Scientist: A cysteine lies among leucines and aromatic rings on the strands of our target, a PilZ domain-containing protein from Nitrospira.

The target sequence is MKTYTIRKTVRTSARCQLCYFCDGSLTTGIVWDLSEVGWRAAGERPVHAGTESTVYMTILEGDQSHNILIDAAVVRWSDGQISGWEILRMDEANRTRLTHFVEKLRAASPTEKVLTGSHP

The starting nanobody, numbered sequentially along its chain, is QVQLQESGGGLVQAGGSLRLSCAASGYISSIIVVGWYRQAPGKEREFVAAIGDIGKTYYADSVKGRFTISRDNAKNTVYLQMNSLKPEDTAVYYCAALVPGLGGIKKYWGQGTQVTVSS

A model of the two together, with the target as the first chain:
């Protein structure tokens, strides 16, 4: 039996949103994947690698919203409207909330829900 | 579900000052950022200043040092203190509130208040 895996990053719904300051303007974006140390996101406009910003991350769970403040994050790479960010600074309370949310996302995307294999 | 009302605009001589107010009502506990934008005739709307729910402030380069944004949480009002006004600051000023929601962060806009700076 051939087994194959289609790997997926931690998938976030439209319930994980970003607001940040870039090039003299407020910009919004949607997180594509998220970890305890950073994220990949699509924004409404391109950003440059090396850009630093305070980022408001908003998580919607049911009918409630939870704000996670990242005091500083930096763009490590950019490809069009898609960019990779690294967290530089956030307080302990926000880090705890982020870690908890990431663990919930990983639990909601177990290996058994991923199509396994590569097979012509 | 958020309503914004700007006030405080008017006619002022170059070098003068105005203070704009943006009063918010409705589901205001959901607002994460309040910002000011402006639009001069024939130009696109541009960012001026913003304040986050933790008090962090942001300014466009063209207004840094002259404009100050602040928030009075008891009155659910954001202020834009505009000093050393120039004719180039003439525009309709709009308040915007950023609110998380299903399907993304939404912007709610006020109706605008006219600021005219005469030379």

Colleague: The structures and binding effects here all come from computation, not measurement. Each variant swaps nanobody residues in the baseline, the best design so far, and is compared with it.

Scientist: What does Lys56Ile/Tyr58Lys do in CDR2?

Colleague: It brings a large predicted loss. In the baseline, Lys56 grazes the target's Thr54 and Tyr56, while Tyr58 rests against its Phe21. The variant cannot be placed reliably, so its contacts are unknown.

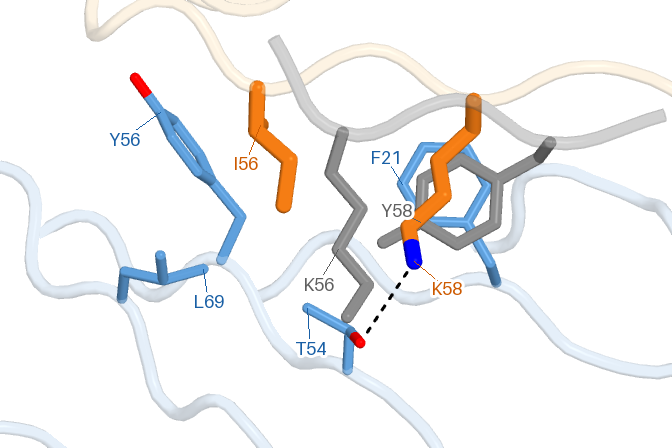
Lys56Ile/Tyr58Lys, with old side chains gray, new ones orange, and target Phe21, Thr54 and Tyr56 blue. Only one of the repeated predictions is pictured each time, with dashes for its possible hydrogen bonds; some don't hold up in repeat predictions, and the text doesn't count them.

Scientist: And Lys107Arg, in CDR3?

Colleague: Predicted binding is essentially unchanged. Lysine only brushes target Glu44, whereas arginine forms a salt bridge with it and hydrogen-bonds to the target's Leu26 backbone. Elsewhere, packing is gained at target Leu60 but lost at Ser25 and Cys19, perhaps offsetting those bonds.

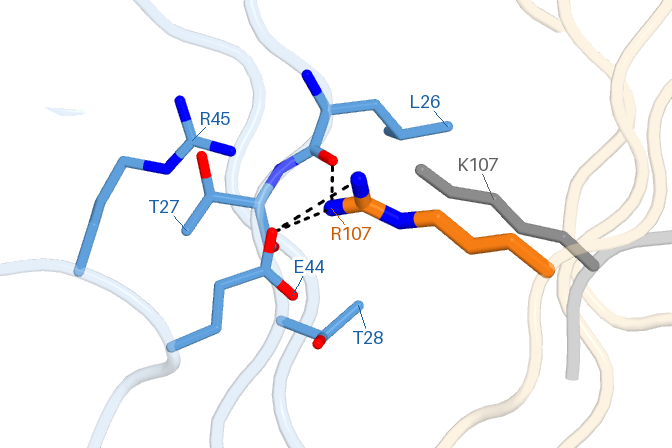
Lys107Arg with target Leu26, Thr28 and Glu44.

Scientist: What about Tyr58Lys alone?

Colleague: Predicted binding is weaker. The ring that meets target Phe21 is gone, and no dependable pose emerges. The loss is smaller than with both swaps, suggesting that Lys56Ile carries its own cost.

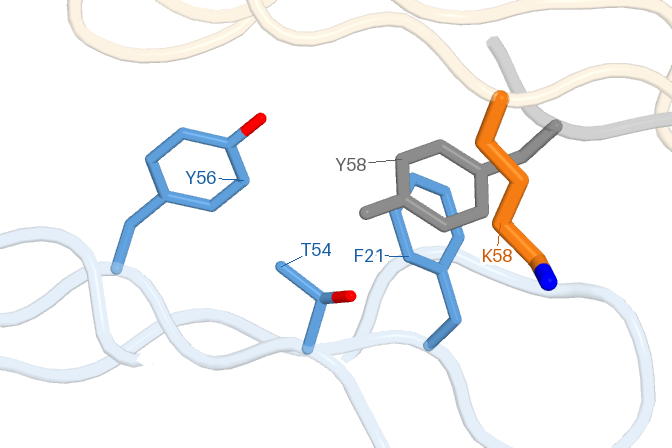
Tyr58Lys with target Phe21, Thr54 and Tyr56.

Scientist: How does Ile32Val/Val33Ile fare in CDR1?

Colleague: Predicted binding stays about level. Position 32 remains peripheral, while the larger Ile33 extends its packing from target Tyr56 to Cys19 and Leu26, with no evident benefit.

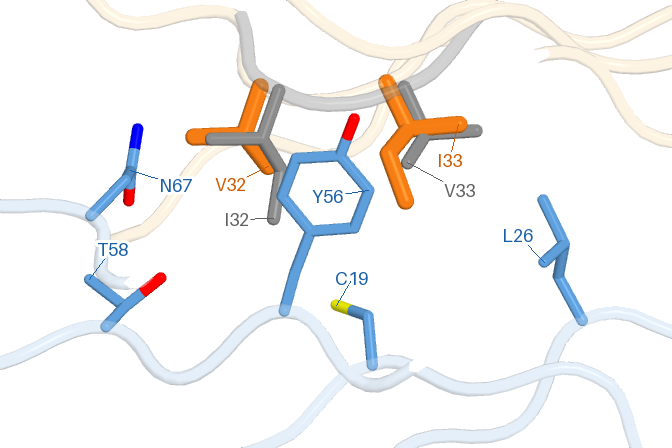
Ile32Val/Val33Ile with target Cys19, Leu26, Tyr56, Thr58 and Asn67.

Scientist: And Leu102Arg in CDR3?

Colleague: It is expected to make little difference. Leucine skims target Leu60 and arginine skims target Ala14, so neither seems to contribute much.

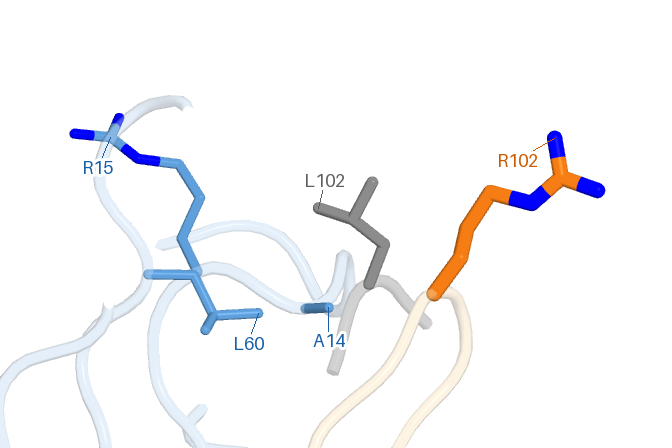
Leu102Arg with target Ala14, Arg15 and Leu60.

Scientist: What about Gly52Phe/Gly103Asp, across CDR2 and CDR3?

Colleague: That is a predicted gain, and it becomes the baseline. Gly52 hardly reaches target Tyr56, but Phe52 lies against that ring, Cys19 and Leu26. Asp103 just reaches target Ile30, where glycine has no lasting contact. The nanobody's Val33 loses target Tyr56, and its Phe47 loses target Ser25. A ring covering a hydrophobic patch is a plausible explanation, though the swaps come together.

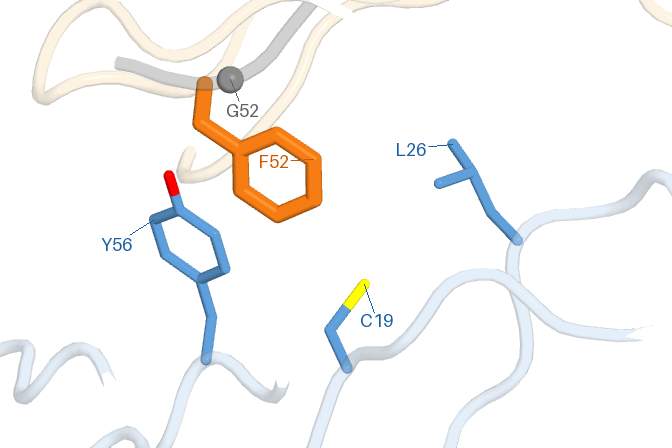
Gly52Phe with target Cys19, Leu26 and Tyr56.

Scientist: What follows from Asp103Ser?

Colleague: Predicted binding holds steady. Both side chains only graze target Ile30, so the negative charge appears dispensable. Asp103 stays.

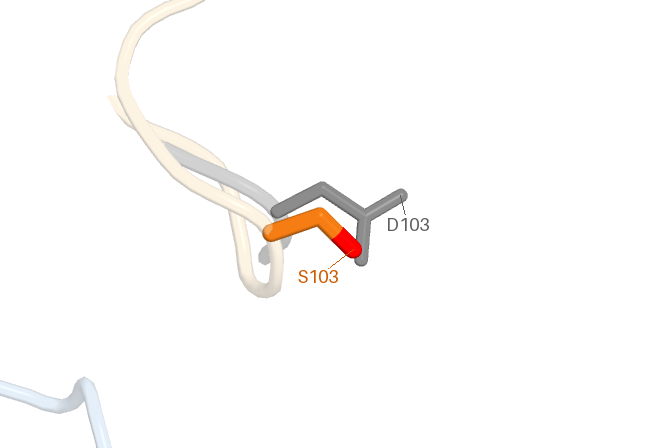
Asp103Ser, with no target residue near enough to draw.

Scientist: And Phe52Val/Lys107Met?

Colleague: The pair is expected to hurt. Baseline Phe52 covers target Cys19, Leu26 and Tyr56, while Lys107 has no stable partner. Valine may be too small for that patch, but the variant has no trustworthy pose and neither swap is isolated.

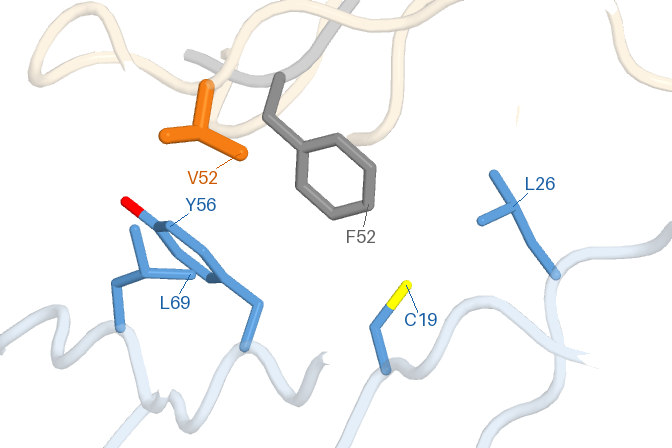
Phe52Val with target Cys19, Leu26, Tyr56 and Leu69.

Scientist: How about Tyr58Arg/Lys107Tyr?

Colleague: Predicted binding is much the same. Tyr58 only skirts target Thr54 and Tyr56 in this baseline, while arginine leans on Thr54 and hydrogen-bonds to it. Tyr107 adds packing on target Thr28 and a hydrogen bond to Glu44. The contacts don't explain why no gain follows.

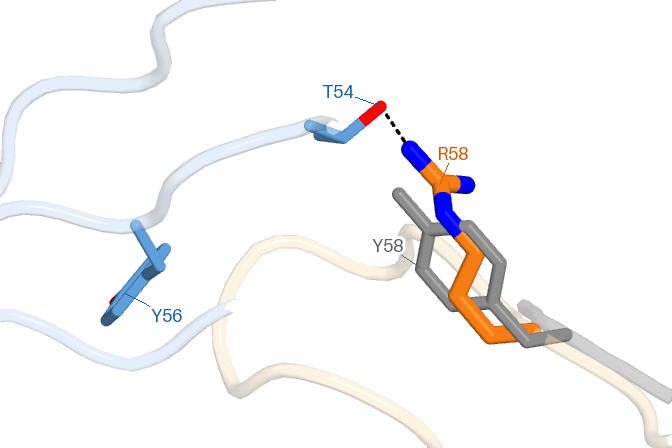
Tyr58Arg with target Thr54 and Tyr56.

Scientist: What does Lys107Arg do on this baseline?

Colleague: Predicted binding is improved, and the swap is carried forward. Where lysine has no steady partner, arginine's broad, charged tip pairs with target Glu44 and hydrogen-bonds to the Leu26 backbone. These are the same bonds as before, but now no packing is lost elsewhere, which may account for the difference.

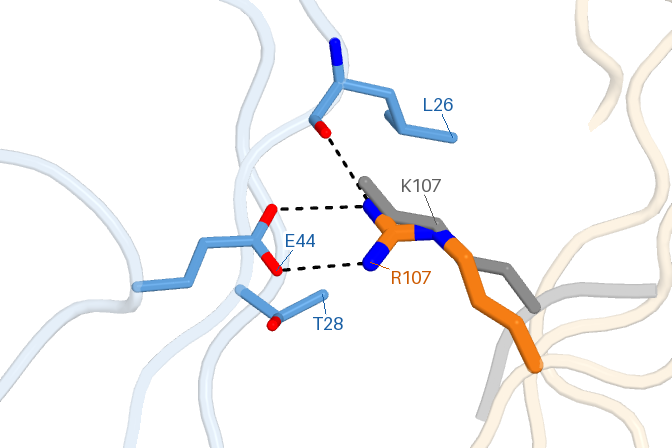
Lys107Arg with target Leu26, Thr28 and Glu44.

Scientist: And Tyr58Val/Pro100Lys, in CDR2 and CDR3?

Colleague: Predicted binding is far weaker. Position 58 still meets target Phe21 and position 100 still meets target Thr58, so the contacts leave this unexplained. Valine's smaller surface or the loss of proline's rigidity could matter.

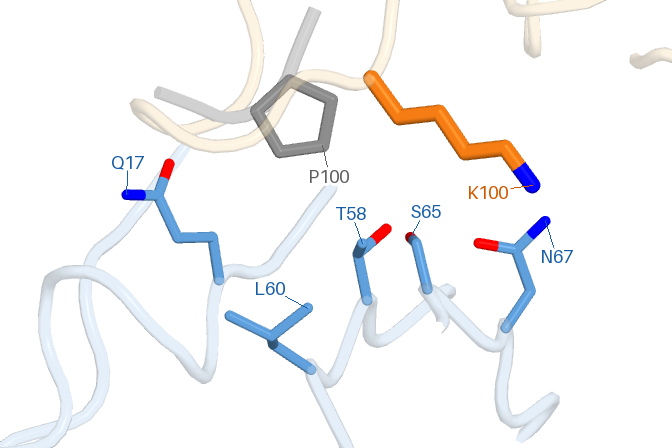
Pro100Lys with target Gln17, Thr58, Leu60 and Asn67.

Scientist: What about Tyr59Phe in CDR2?

Colleague: There is no real predicted change. Either ring only brushes target Phe21, so the hydroxyl seems unimportant.

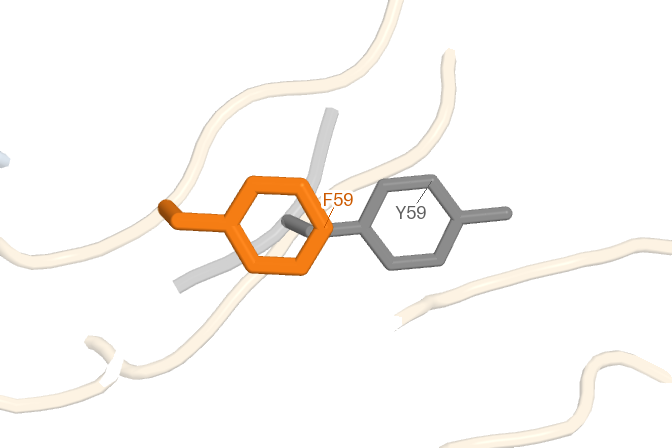
Tyr59Phe, with no target residue close enough to show.

Scientist: How does Pro100Asn fare?

Colleague: Predicted binding is reduced. Asparagine keeps proline's packing against target Thr58 and adds hydrogen bonds to it and Asn67. However, the nanobody's Gly101 loses its backbone hydrogen bond to target Gln17. Proline may hold the loop in a shape that suits this bond.

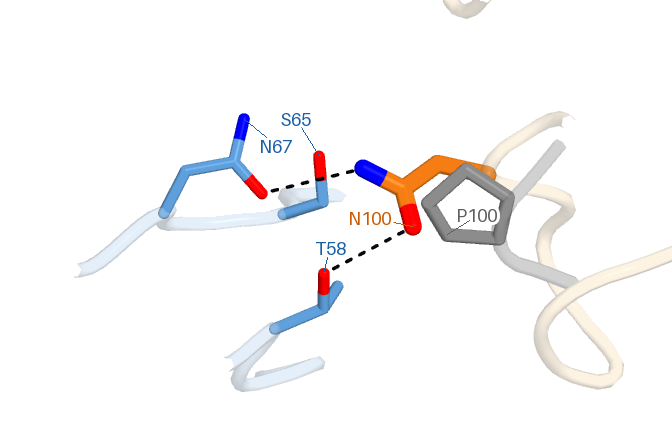
Pro100Asn, with the old binder laid onto the new pose, beside target Thr58, Ser65 and Asn67.

Scientist: And Arg107Tyr?

Colleague: Predicted binding is about equal, so Arg107 stays. Tyrosine trades the salt bridge to target Glu44 and the Leu26 backbone bond for a hydrogen bond to Glu44 and packing on Thr28, apparently a fair exchange.

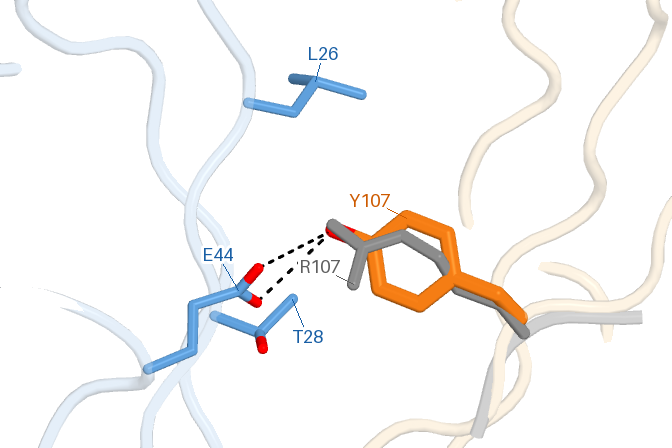
Arg107Tyr with target Leu26, Thr28 and Glu44.

Scientist: What does Asp103Ile do?

Colleague: It is expected neither to help nor to hurt. Like aspartate and serine, isoleucine scarcely meets target Ile30, consistent with a tolerant position at the rim.

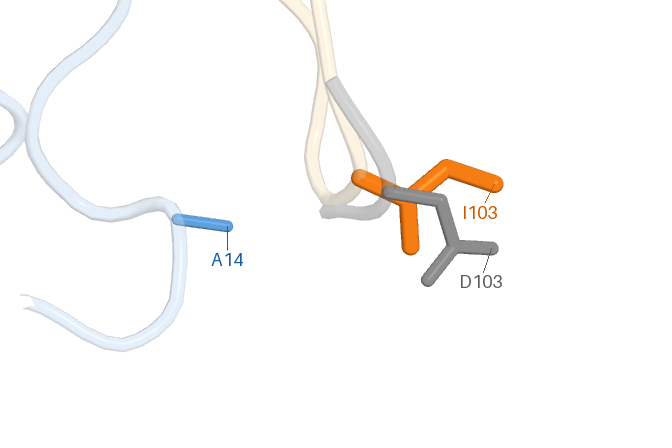
Asp103Ile with target Ala14.

Scientist: How about Ile54Asp in CDR2?

Colleague: Predicted binding is stronger, making this the baseline. Isoleucine sits against target Tyr56 and Leu69. Aspartate gives up Leu69 but stays against Tyr56 and hydrogen-bonds to it. Tyrosine offers a hydroxyl as well as a ring, which may favor a polar partner here.

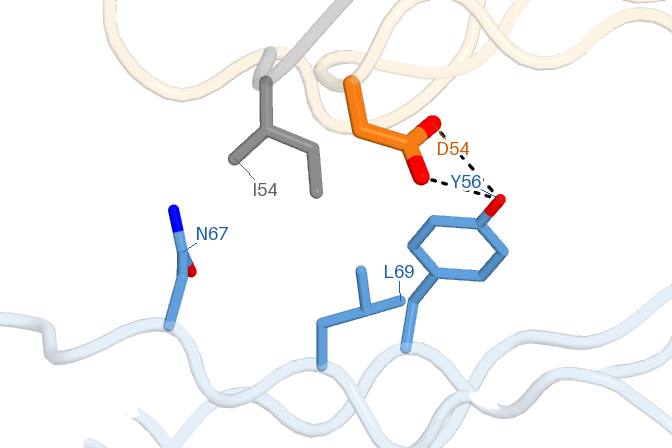
Ile54Asp with target Tyr56, Asn67 and Leu69.

Scientist: And Lys56Leu?

Colleague: The predicted loss is large. Lysine only lightly touches target Thr54 and Tyr56, leucine makes no lasting contact, and the nanobody's Asp53 even gains a hydrogen bond to target Tyr56. These contacts don't explain the drop. Possibly lysine balances the charge of the nanobody's nearby Asp53 and Asp54.

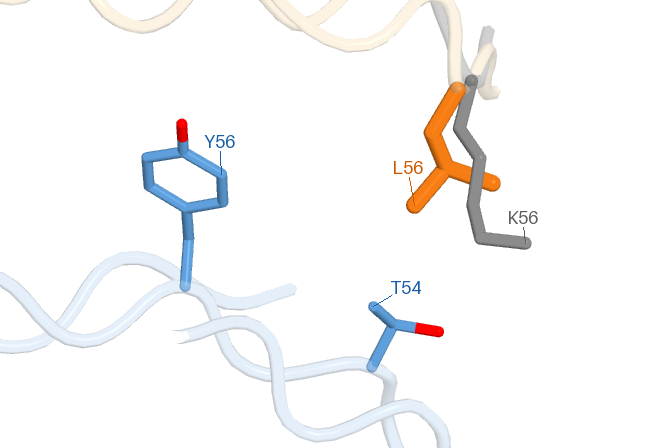
Lys56Leu with target Thr54 and Tyr56.

Scientist: What about Gly101Pro/Ile105Val in CDR3?

Colleague: Predicted binding is sharply reduced. In the baseline, Gly101's backbone bonds to target Gln17, and Ile105 nestles against target Gln17, Cys19 and Thr28. The variant has no reliable pose. Proline restricts the backbone and removes its amide hydrogen, while valine has less reach, so either or both could be responsible.

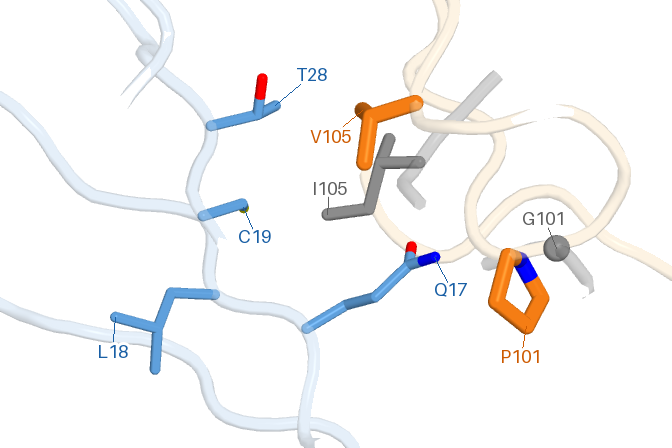
Gly101Pro/Ile105Val with target Gln17, Leu18, Cys19 and Thr28.

Scientist: Which design ranks best overall?

Colleague: The one carrying Gly52Phe/Ile54Asp/Gly103Asp/Lys107Arg. Its predicted binding is far stronger than the starting design's, and its interface is modelled with confidence.

Its sequence is QVQLQESGGGLVQAGGSLRLSCAASGYISSIIVVGWYRQAPGKEREFVAAIFDDGKTYYADSVKGRFTISRDNAKNTVYLQMNSLKPEDTAVYYCAALVPGLDGIKRYWGQGTQVTVSS

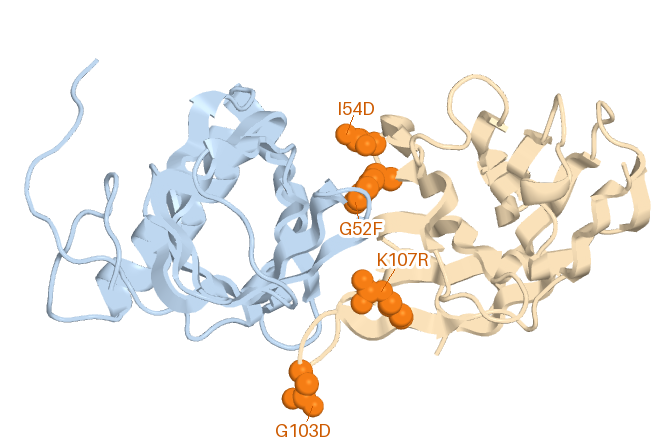
The whole final complex, with the target pale blue, the nanobody pale orange, and side chains that differ from the start as orange spheres.

Scientist: So what does this target want from a binder?

Colleague: The predictions favor hydrophobic cover for its strands. An aromatic ring at nanobody position 52 spans target Cys19, Leu26 and Tyr56. The nanobody's Val33, Phe47, Ala50 and Leu98 also surround Leu26, its Ile32 and Ile105 meet Cys19, and its Phe47 and Tyr58 meet target Phe21.

Around that patch, they favor matched polar partners: aspartate at 54 for target Tyr56, and arginine at 107 for target Glu44 and the Leu26 backbone, with tyrosine at 107 doing about as well. They also favor keeping the nanobody's Pro100 and Gly101 against target Thr58 and Gln17.

Nanobody positions 59, 102 and 103 look tolerant. The swaps to avoid are those that put an aliphatic residue in place of Lys56, put lysine at 58, or remove Pro100. Shrinking Phe52 or Ile105 and stiffening Gly101 also look risky, though that evidence comes only from paired swaps.